Substitutions in a minibinder against a tRNA-binding domain

The target is a tRNA-binding domain-containing protein from Protostomia.

Target sequence: MAGDEKRSVDVSLLDIRVGLITEAKKHEDADSLYVEQVDLGEDKPRTVVSGLVKHIPLEQMQNRRAVFLCNLKPAKMRGVLSEAMVMCASTEEKVEILEPPPDAVIGDRVTFEGYPAPDLKTDSDCVAKYKDAAMIIEGKGVVKAPSLKNVQIR

Starting binder sequence: MSIADRLVEKYGENFREEAERLENMNEEELYKYLKEEGYDVEEYKDFDSREDIYYRIGLDHLLNQ

The predicted pose of the binder on its target:
């Protein structure tokens, strides 16, 4: 592979890791954006820009463990390059950052139990799932939303 | 490569029809699409490049297919 051809694209190709928001600030040029420094277990932290100001107070962003999509094409948002995406459960009115299980270590990879899978959403126990397959950190547990049940993950 | 070709390369052939529609939208059409699909339109107005918006839409397609 990269030399193997013709594989269908699925969620197993996503590089999703546990990370720690070590510092968050409001974006100087955008009312709805935070700019975050995120430790993903790499040599250097990544800068992440997320539209969470209206949903999550700044103090709740600090030193926050979360899960991040790490192989997204970097995107510039109001002049700041975002190098990953924090994964959240959401409704029209509420957004929650997904939480890794208590024993997760920064840099741990998220996998999809029993791939292949369709829709990514939380279940009735707030567990993040792709269809019936929980998002897991091997040997450590499931990824969950704090309270949102049966909602789409974005 | 066209924008749609790049999106399909990243997210799969199942996204091609939507990718072709997205690349042909004007700004007003795109914001209406974002609102109708449940995205936070104000967050998406903060992207410096429309192509990056398309990549975020393609990700959502992959996660919800």
């Amino acid at each position: 592979m990269a030399g193997d051809e013709k594989r269908s694209v699925d969620v197993s190709l996503l590089d999703i890791r546990v990370g720690l928001i070590t510092e968050a600030k409001k974006h100087e040029d955008a009312d709805s954006l935070y700019v975050e420094q995120v430790d993903l277990g790499e040599d250097k932290p990544r800068t992440v820009v997320s539209g969470l100001v209206k949903h999550i107070p700044l103090e709740q962003m600090q030193n926050r463990r979360a899960v991040f999509l790490c192989n997204l094409k970097p995107a510039k948002m109001r002049g700041v390059l975002s190098e990953a995406m924090v994964m959240c459960a959401s409704t029209e009115e509420k957004v929650e950052i997904l939480e890794p299980p208590p024993d997760a270590v920064i840099g741990d990879r998220v996998t999809f139990e029993g791939y292949p899978a369709p829709d990514l959403k939380t279940d009735s126990d707030c567990v993040a799932k792709y269809k019936d397959a929980a998002m897991i950190i091997e040997g450590k547990g499931v990824v969950k939303a704090p309270s949102l049940k049966n909602v789409q993950i974005r | 490569m066209s924008i749609a070709d790049r999106l399909v390369e990243k997210y799969g052939e199942n996204f091609r029809e939507e990718a072709e529609r997205l690349e042909n939208m004007n700004e007003e059409e795109l914001y209406k699409y974002l609102k109708e699909e449940g995205y936070d339109v104000e967050e998406y107005k903060d992207f410096d490049s429309r192509e990056d918006i398309y990549y975020r839409i393609g990700l959502d397609h992959l996660l919800n297919q």

All structures and changes in binding described here are computed predictions, and none has been measured.

Step 1. D48W replaces a binder loop aspartate that lies along target K76, M77 and R78, pairing backbones with K76 and hydrogen bonding to the R78 and G79 backbone. Predicted affinity decreases sharply, and the starting design remains the baseline. The variant cannot be placed reliably, probably because a bulky indole cannot reproduce the hydrogen bonds of a compact carboxylate.

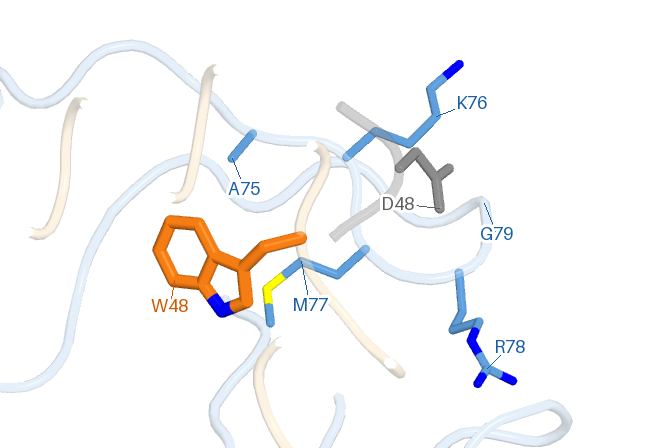
D48W, overlaid on the baseline pose, near target A75 to G79, with the old side chain gray, the new one orange and target residues blue. Each close-up shows one of several predicted models, with close polar atoms joined by dashes; the text counts only contacts that most of the models share.

Step 2. E43S shortens a glutamate in binder helix 4 that rests against target G51. The variant is expected to be a much weaker binder and is dropped. Its pose is uncertain, but serine may be too short to reach the surface that glycine leaves open.

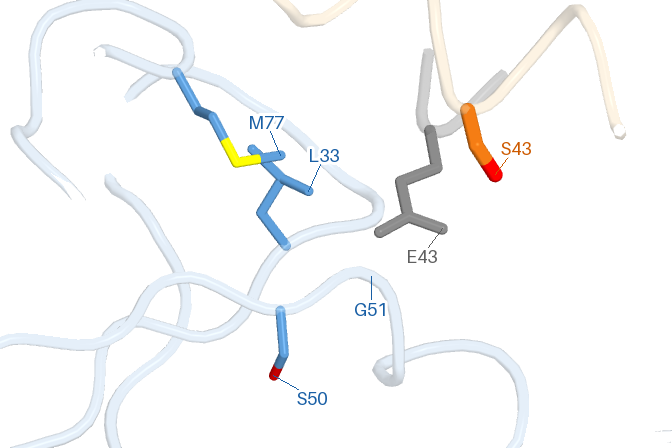
E43S with target L33, S50, G51 and M77.

Step 3. D46I alters a helix 4 aspartate that touches target L33 and holds R78 through a salt bridge and a backbone hydrogen bond. The result is a large predicted loss, so the baseline stands. No dependable pose emerges. Isoleucine branches close to the main chain and may disturb the backbone pairing.

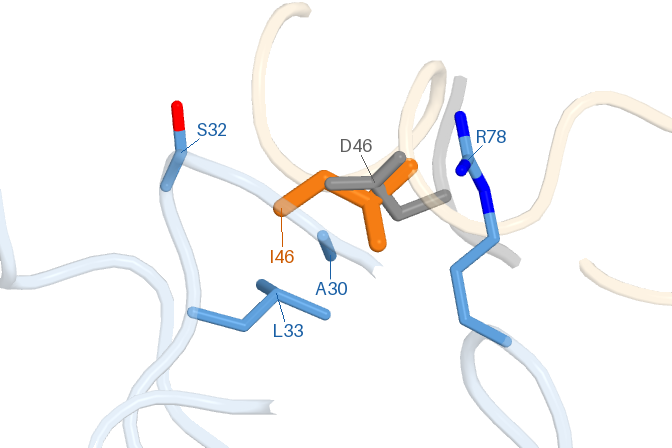
D46I, overlaid on the baseline pose, near target A30, S32, L33 and R78.

Step 4. D52R reverses the charge of a helix 5 residue that forms a salt bridge with target K73 and contacts A75. This design ranks far lower and is discarded. Its placement is unreliable, but a long cation beside K73 would plausibly turn attraction into repulsion.

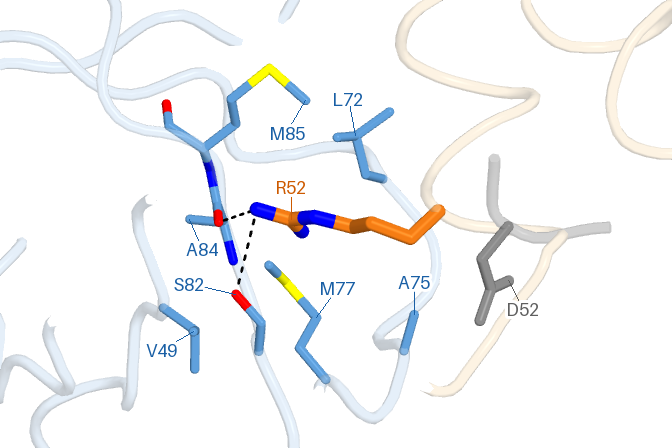
D52R with target residues including L72, A75, M77 and M85.

Step 5. E42M replaces a helix 4 glutamate that only grazes target K54. It is predicted to weaken binding greatly and is not kept. The pose becomes uncertain. So faint a contact does not explain this, although the lost charge may matter near the lysine.

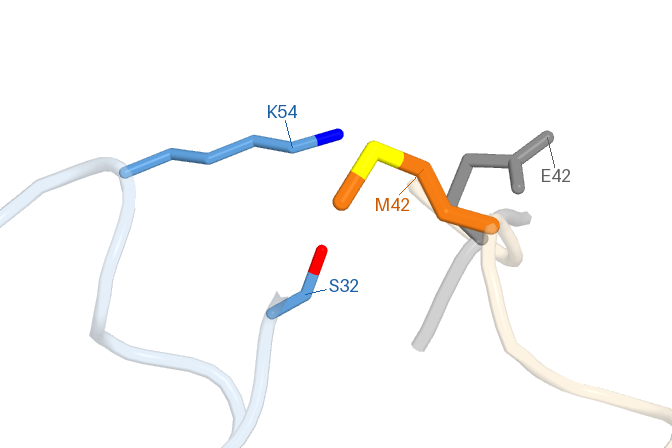
E42M, overlaid on the baseline pose, near target S32 and K54.

Step 6. Y55M exchanges the helix 5 tyrosine that lies against target K73. Predicted affinity is essentially unchanged, and the baseline stays. Methionine makes no lasting target contact, which suggests that the ring contributes little.

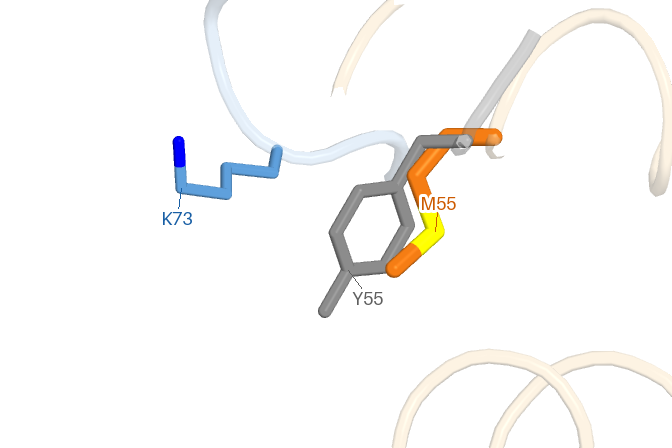
Y55M with target K73.

Step 7. G12A adds a methyl group to a binder loop glycine that brushes target V9. A large predicted loss follows, and glycine is retained. The variant has no trustworthy pose, and the contacts offer little explanation. The loop may need a backbone conformation that glycine adopts most easily.

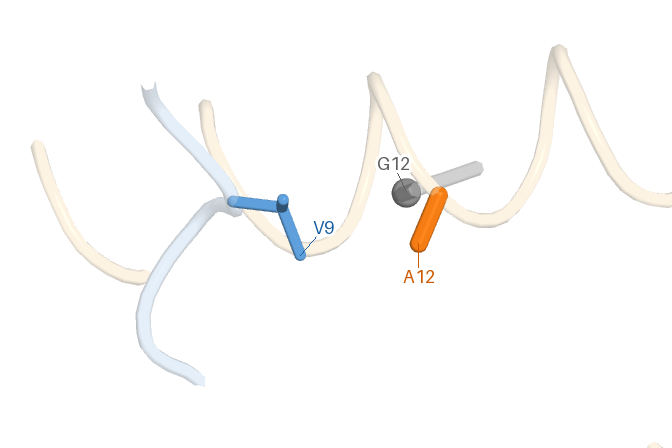
G12A, overlaid on the baseline pose, near target V9.

Step 8. Y11L/K45W/F47V changes three binder residues. Y11 in helix 1 skims target V9 and L72, K45 in helix 4 skims R78, and the loop residue F47 sits against A75 and M77. The combination ranks far lower and is set aside. It yields no reliable pose. Losing the phenylalanine's nonpolar cover is a plausible cause, but the substitutions cannot be separated.

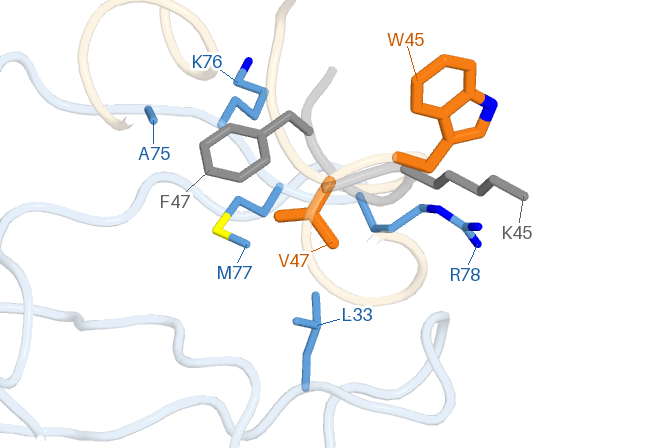
F47V and K45W, overlaid on the baseline pose, near target L33 and A75 to R78.

Step 9. Y55E/L63T/N64L alters helix 5, where Y55 contacts target K73, L63 touches and pairs backbones with L120, and N64 hydrogen bonds to Q152. The variant is expected to be a weaker binder and is not adopted. E55 still meets K73, and T63 still touches L120 but pairs backbones with D119. L64 only grazes target P118, D119 and Q152, and binder K10 loses its hydrogen bond to the target N71 backbone. The lost hydrogen bonds may contribute, though no single substitution can be blamed.

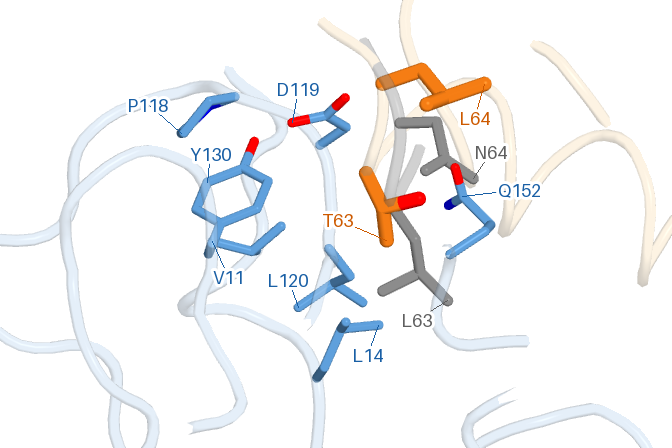
L63T and N64L with target residues including P118, D119, L120 and Q152.

Step 10. L63F enlarges the helix 5 leucine that meets target L120. The design ranks about level, so leucine stays. Phenylalanine keeps the L120 contact and backbone bond and also reaches target L14 and M87. The site apparently has room for a larger hydrophobe without rewarding it.

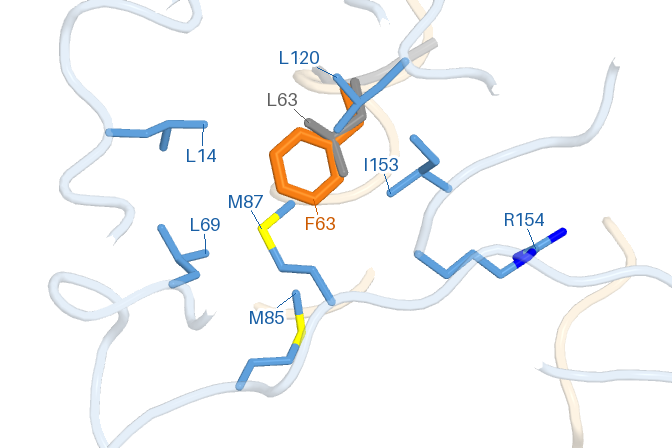
L63F with target residues including L14, M87 and L120.

Step 11. D40E lengthens a binder loop aspartate at the edge of target H55. Predicted affinity decreases steeply, and the baseline holds. The variant cannot be positioned with confidence, and the marginal original contact does not explain why one extra methylene costs so much.

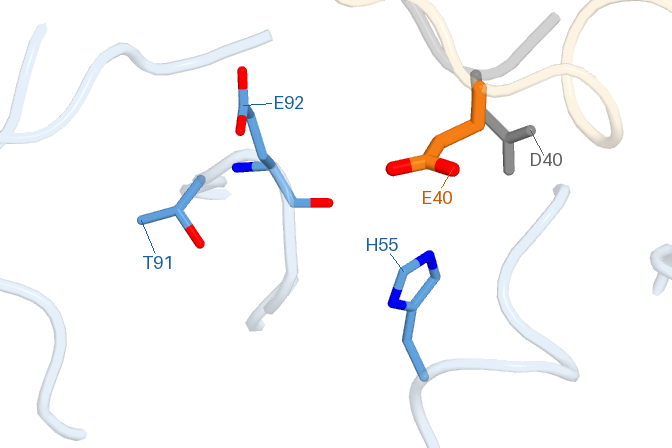
D40E, overlaid on the baseline pose, near target H55, T91 and E92.

Step 12. D40S gives the same position beside target H55 a small, neutral side chain. No real change in binding is predicted, and aspartate is kept. Serine has no persistent target contact. Together with step 11, this suggests that a short side chain matters more here than charge.

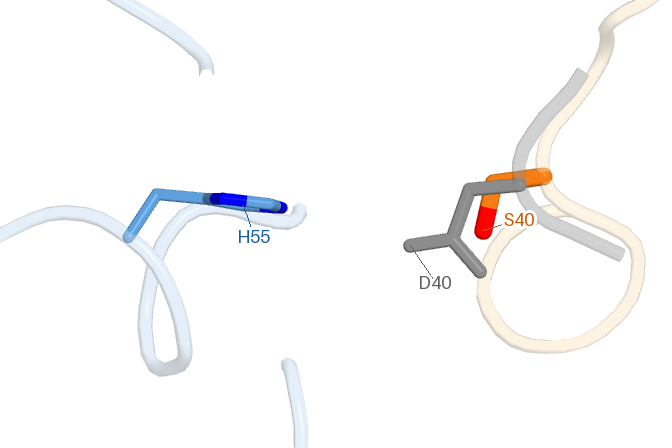
D40S with target H55.

Step 13. D46E extends the helix 4 aspartate that contacts target L33 and R78. It is predicted to strengthen binding and becomes the baseline. Glutamate preserves the L33 contact and both the salt bridge and backbone bond to R78, while also reaching target A30. Its longer arm, unbranched near the backbone, may fit more comfortably.

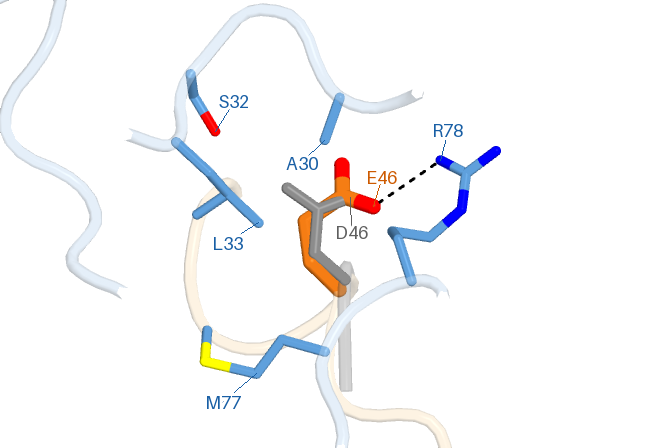
D46E with target A30, S32, L33, M77 and R78.

Step 14. D60Q replaces a helix 5 aspartate that formed a salt bridge with target R154 in the starting design but has no stable contact in the current baseline. Predicted affinity increases, and the substitution is carried forward. Glutamine lies against R154 and hydrogen bonds to the target I153 backbone, while binder K10 loses its bond to target N71. The amide's greater reach and ability to donate a hydrogen bond probably account for the improvement.

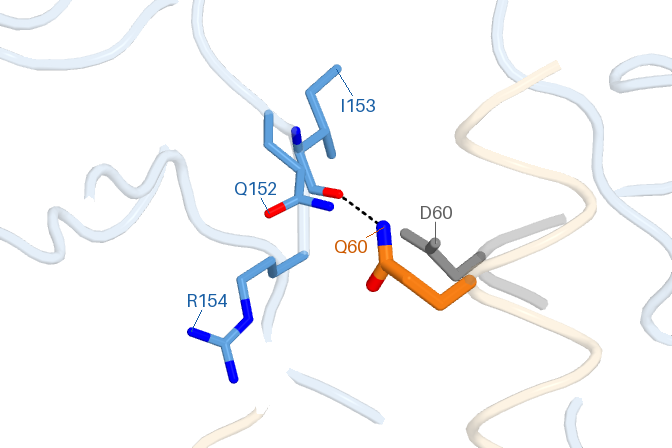
D60Q with target Q152, I153 and R154.

Step 15. M1Q/K10F/L59V spans the binder. Terminal M1 makes no regular target contact, K10 in helix 1 now forms a salt bridge with target D125, and L59 in helix 5 touches L69, M85 and V127. The combination brings a predicted gain and becomes the baseline. Q1 stays off the target, F10 settles against L13 and L72, and V59 meets L69 and L72. The backbone of binder E37 also gains a hydrogen bond to target R154. Better nonpolar packing around L72 is a reasonable explanation, but no substitution is tested alone.

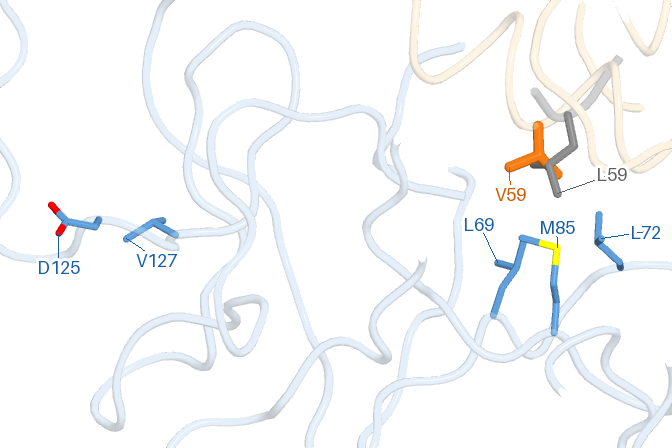
L59V with target L69, L72, M85, D125 and V127.

Step 16. E46A trims the helix 4 glutamate that contacts target A30, L33 and R78. Predicted affinity stays about the same, and glutamate is retained. Alanine still touches R78 and keeps the backbone bond, but gives up the salt bridge, A30 and L33. Binder D48 also loses its packing against target M77 and R78, as does Y55 against K73. The salt bridge therefore seems dispensable in this baseline, and isoleucine's result in step 3 more likely reflects shape than charge.

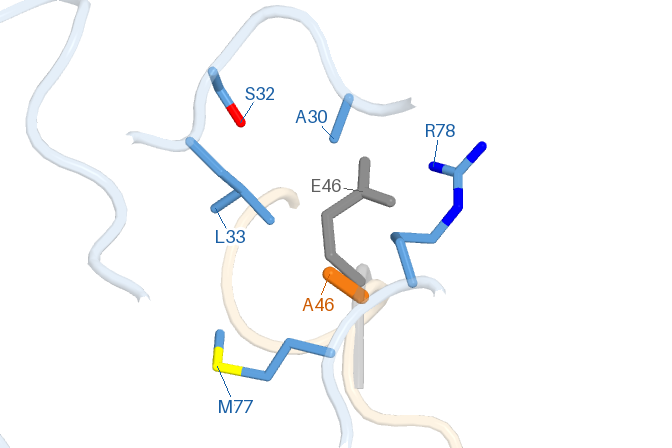
E46A with target A30, S32, L33, M77 and R78.

Step 17. I3L swaps isomers at a helix 1 position with no sustained target contact. The design ranks lower and is not kept. Leucine also stays off the target, while binder L63 gains a contact with target M87. These contacts do not explain the loss, which may arise within the binder's own fold.

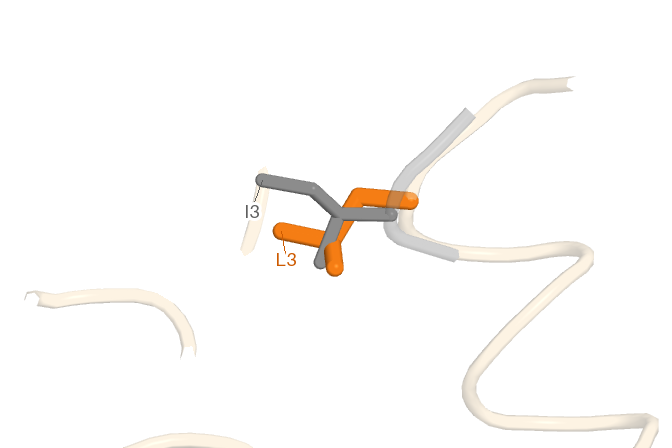
I3L, with no target residue near enough to be drawn.

The best design is that of step 15, carrying M1Q/K10F/D46E/L59V/D60Q. It is expected to be a much stronger binder than the starting design, and its interface is modelled with confidence.

Final binder sequence: QSIADRLVEFYGENFREEAERLENMNEEELYKYLKEEGYDVEEYKEFDSREDIYYRIGVQHLLNQ

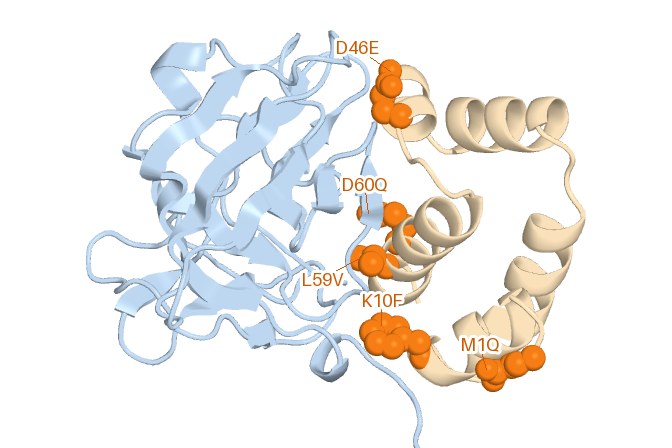
The final complex, with the target pale blue, the binder pale orange and the side chains that differ from the start as orange spheres.

The predictions favor a binder that follows the target from K73 to G79 with acidic side chains and backbone hydrogen bonds. That means binder D52 opposite target K73, D48 along the K76 to G79 backbone, and probably F47 over A75 and M77. Binder position 46 pairs backbones with target R78 and suits glutamate or alanine, while E43 supplies the length to reach target G51.

The nonpolar target surface around L13, L14, L69 and L72 appears to prefer hydrophobic partners, here binder F10, V59 and L62, although their individual contributions are unresolved. Near target I153 and R154, glutamine is favored over aspartate at binder position 60. Position 55 tolerates methionine, position 63 accepts leucine or phenylalanine, and position 40 takes aspartate or serine.

The binder substitutions to avoid, on these predictions, are a bulky ring at 48, a positive charge at 52, isoleucine at 46, serine at 43 and glutamate at 40. Binder I3, G12 and E42 are also best preserved, since replacing them lowers predicted affinity even though they make little or no contact with the target.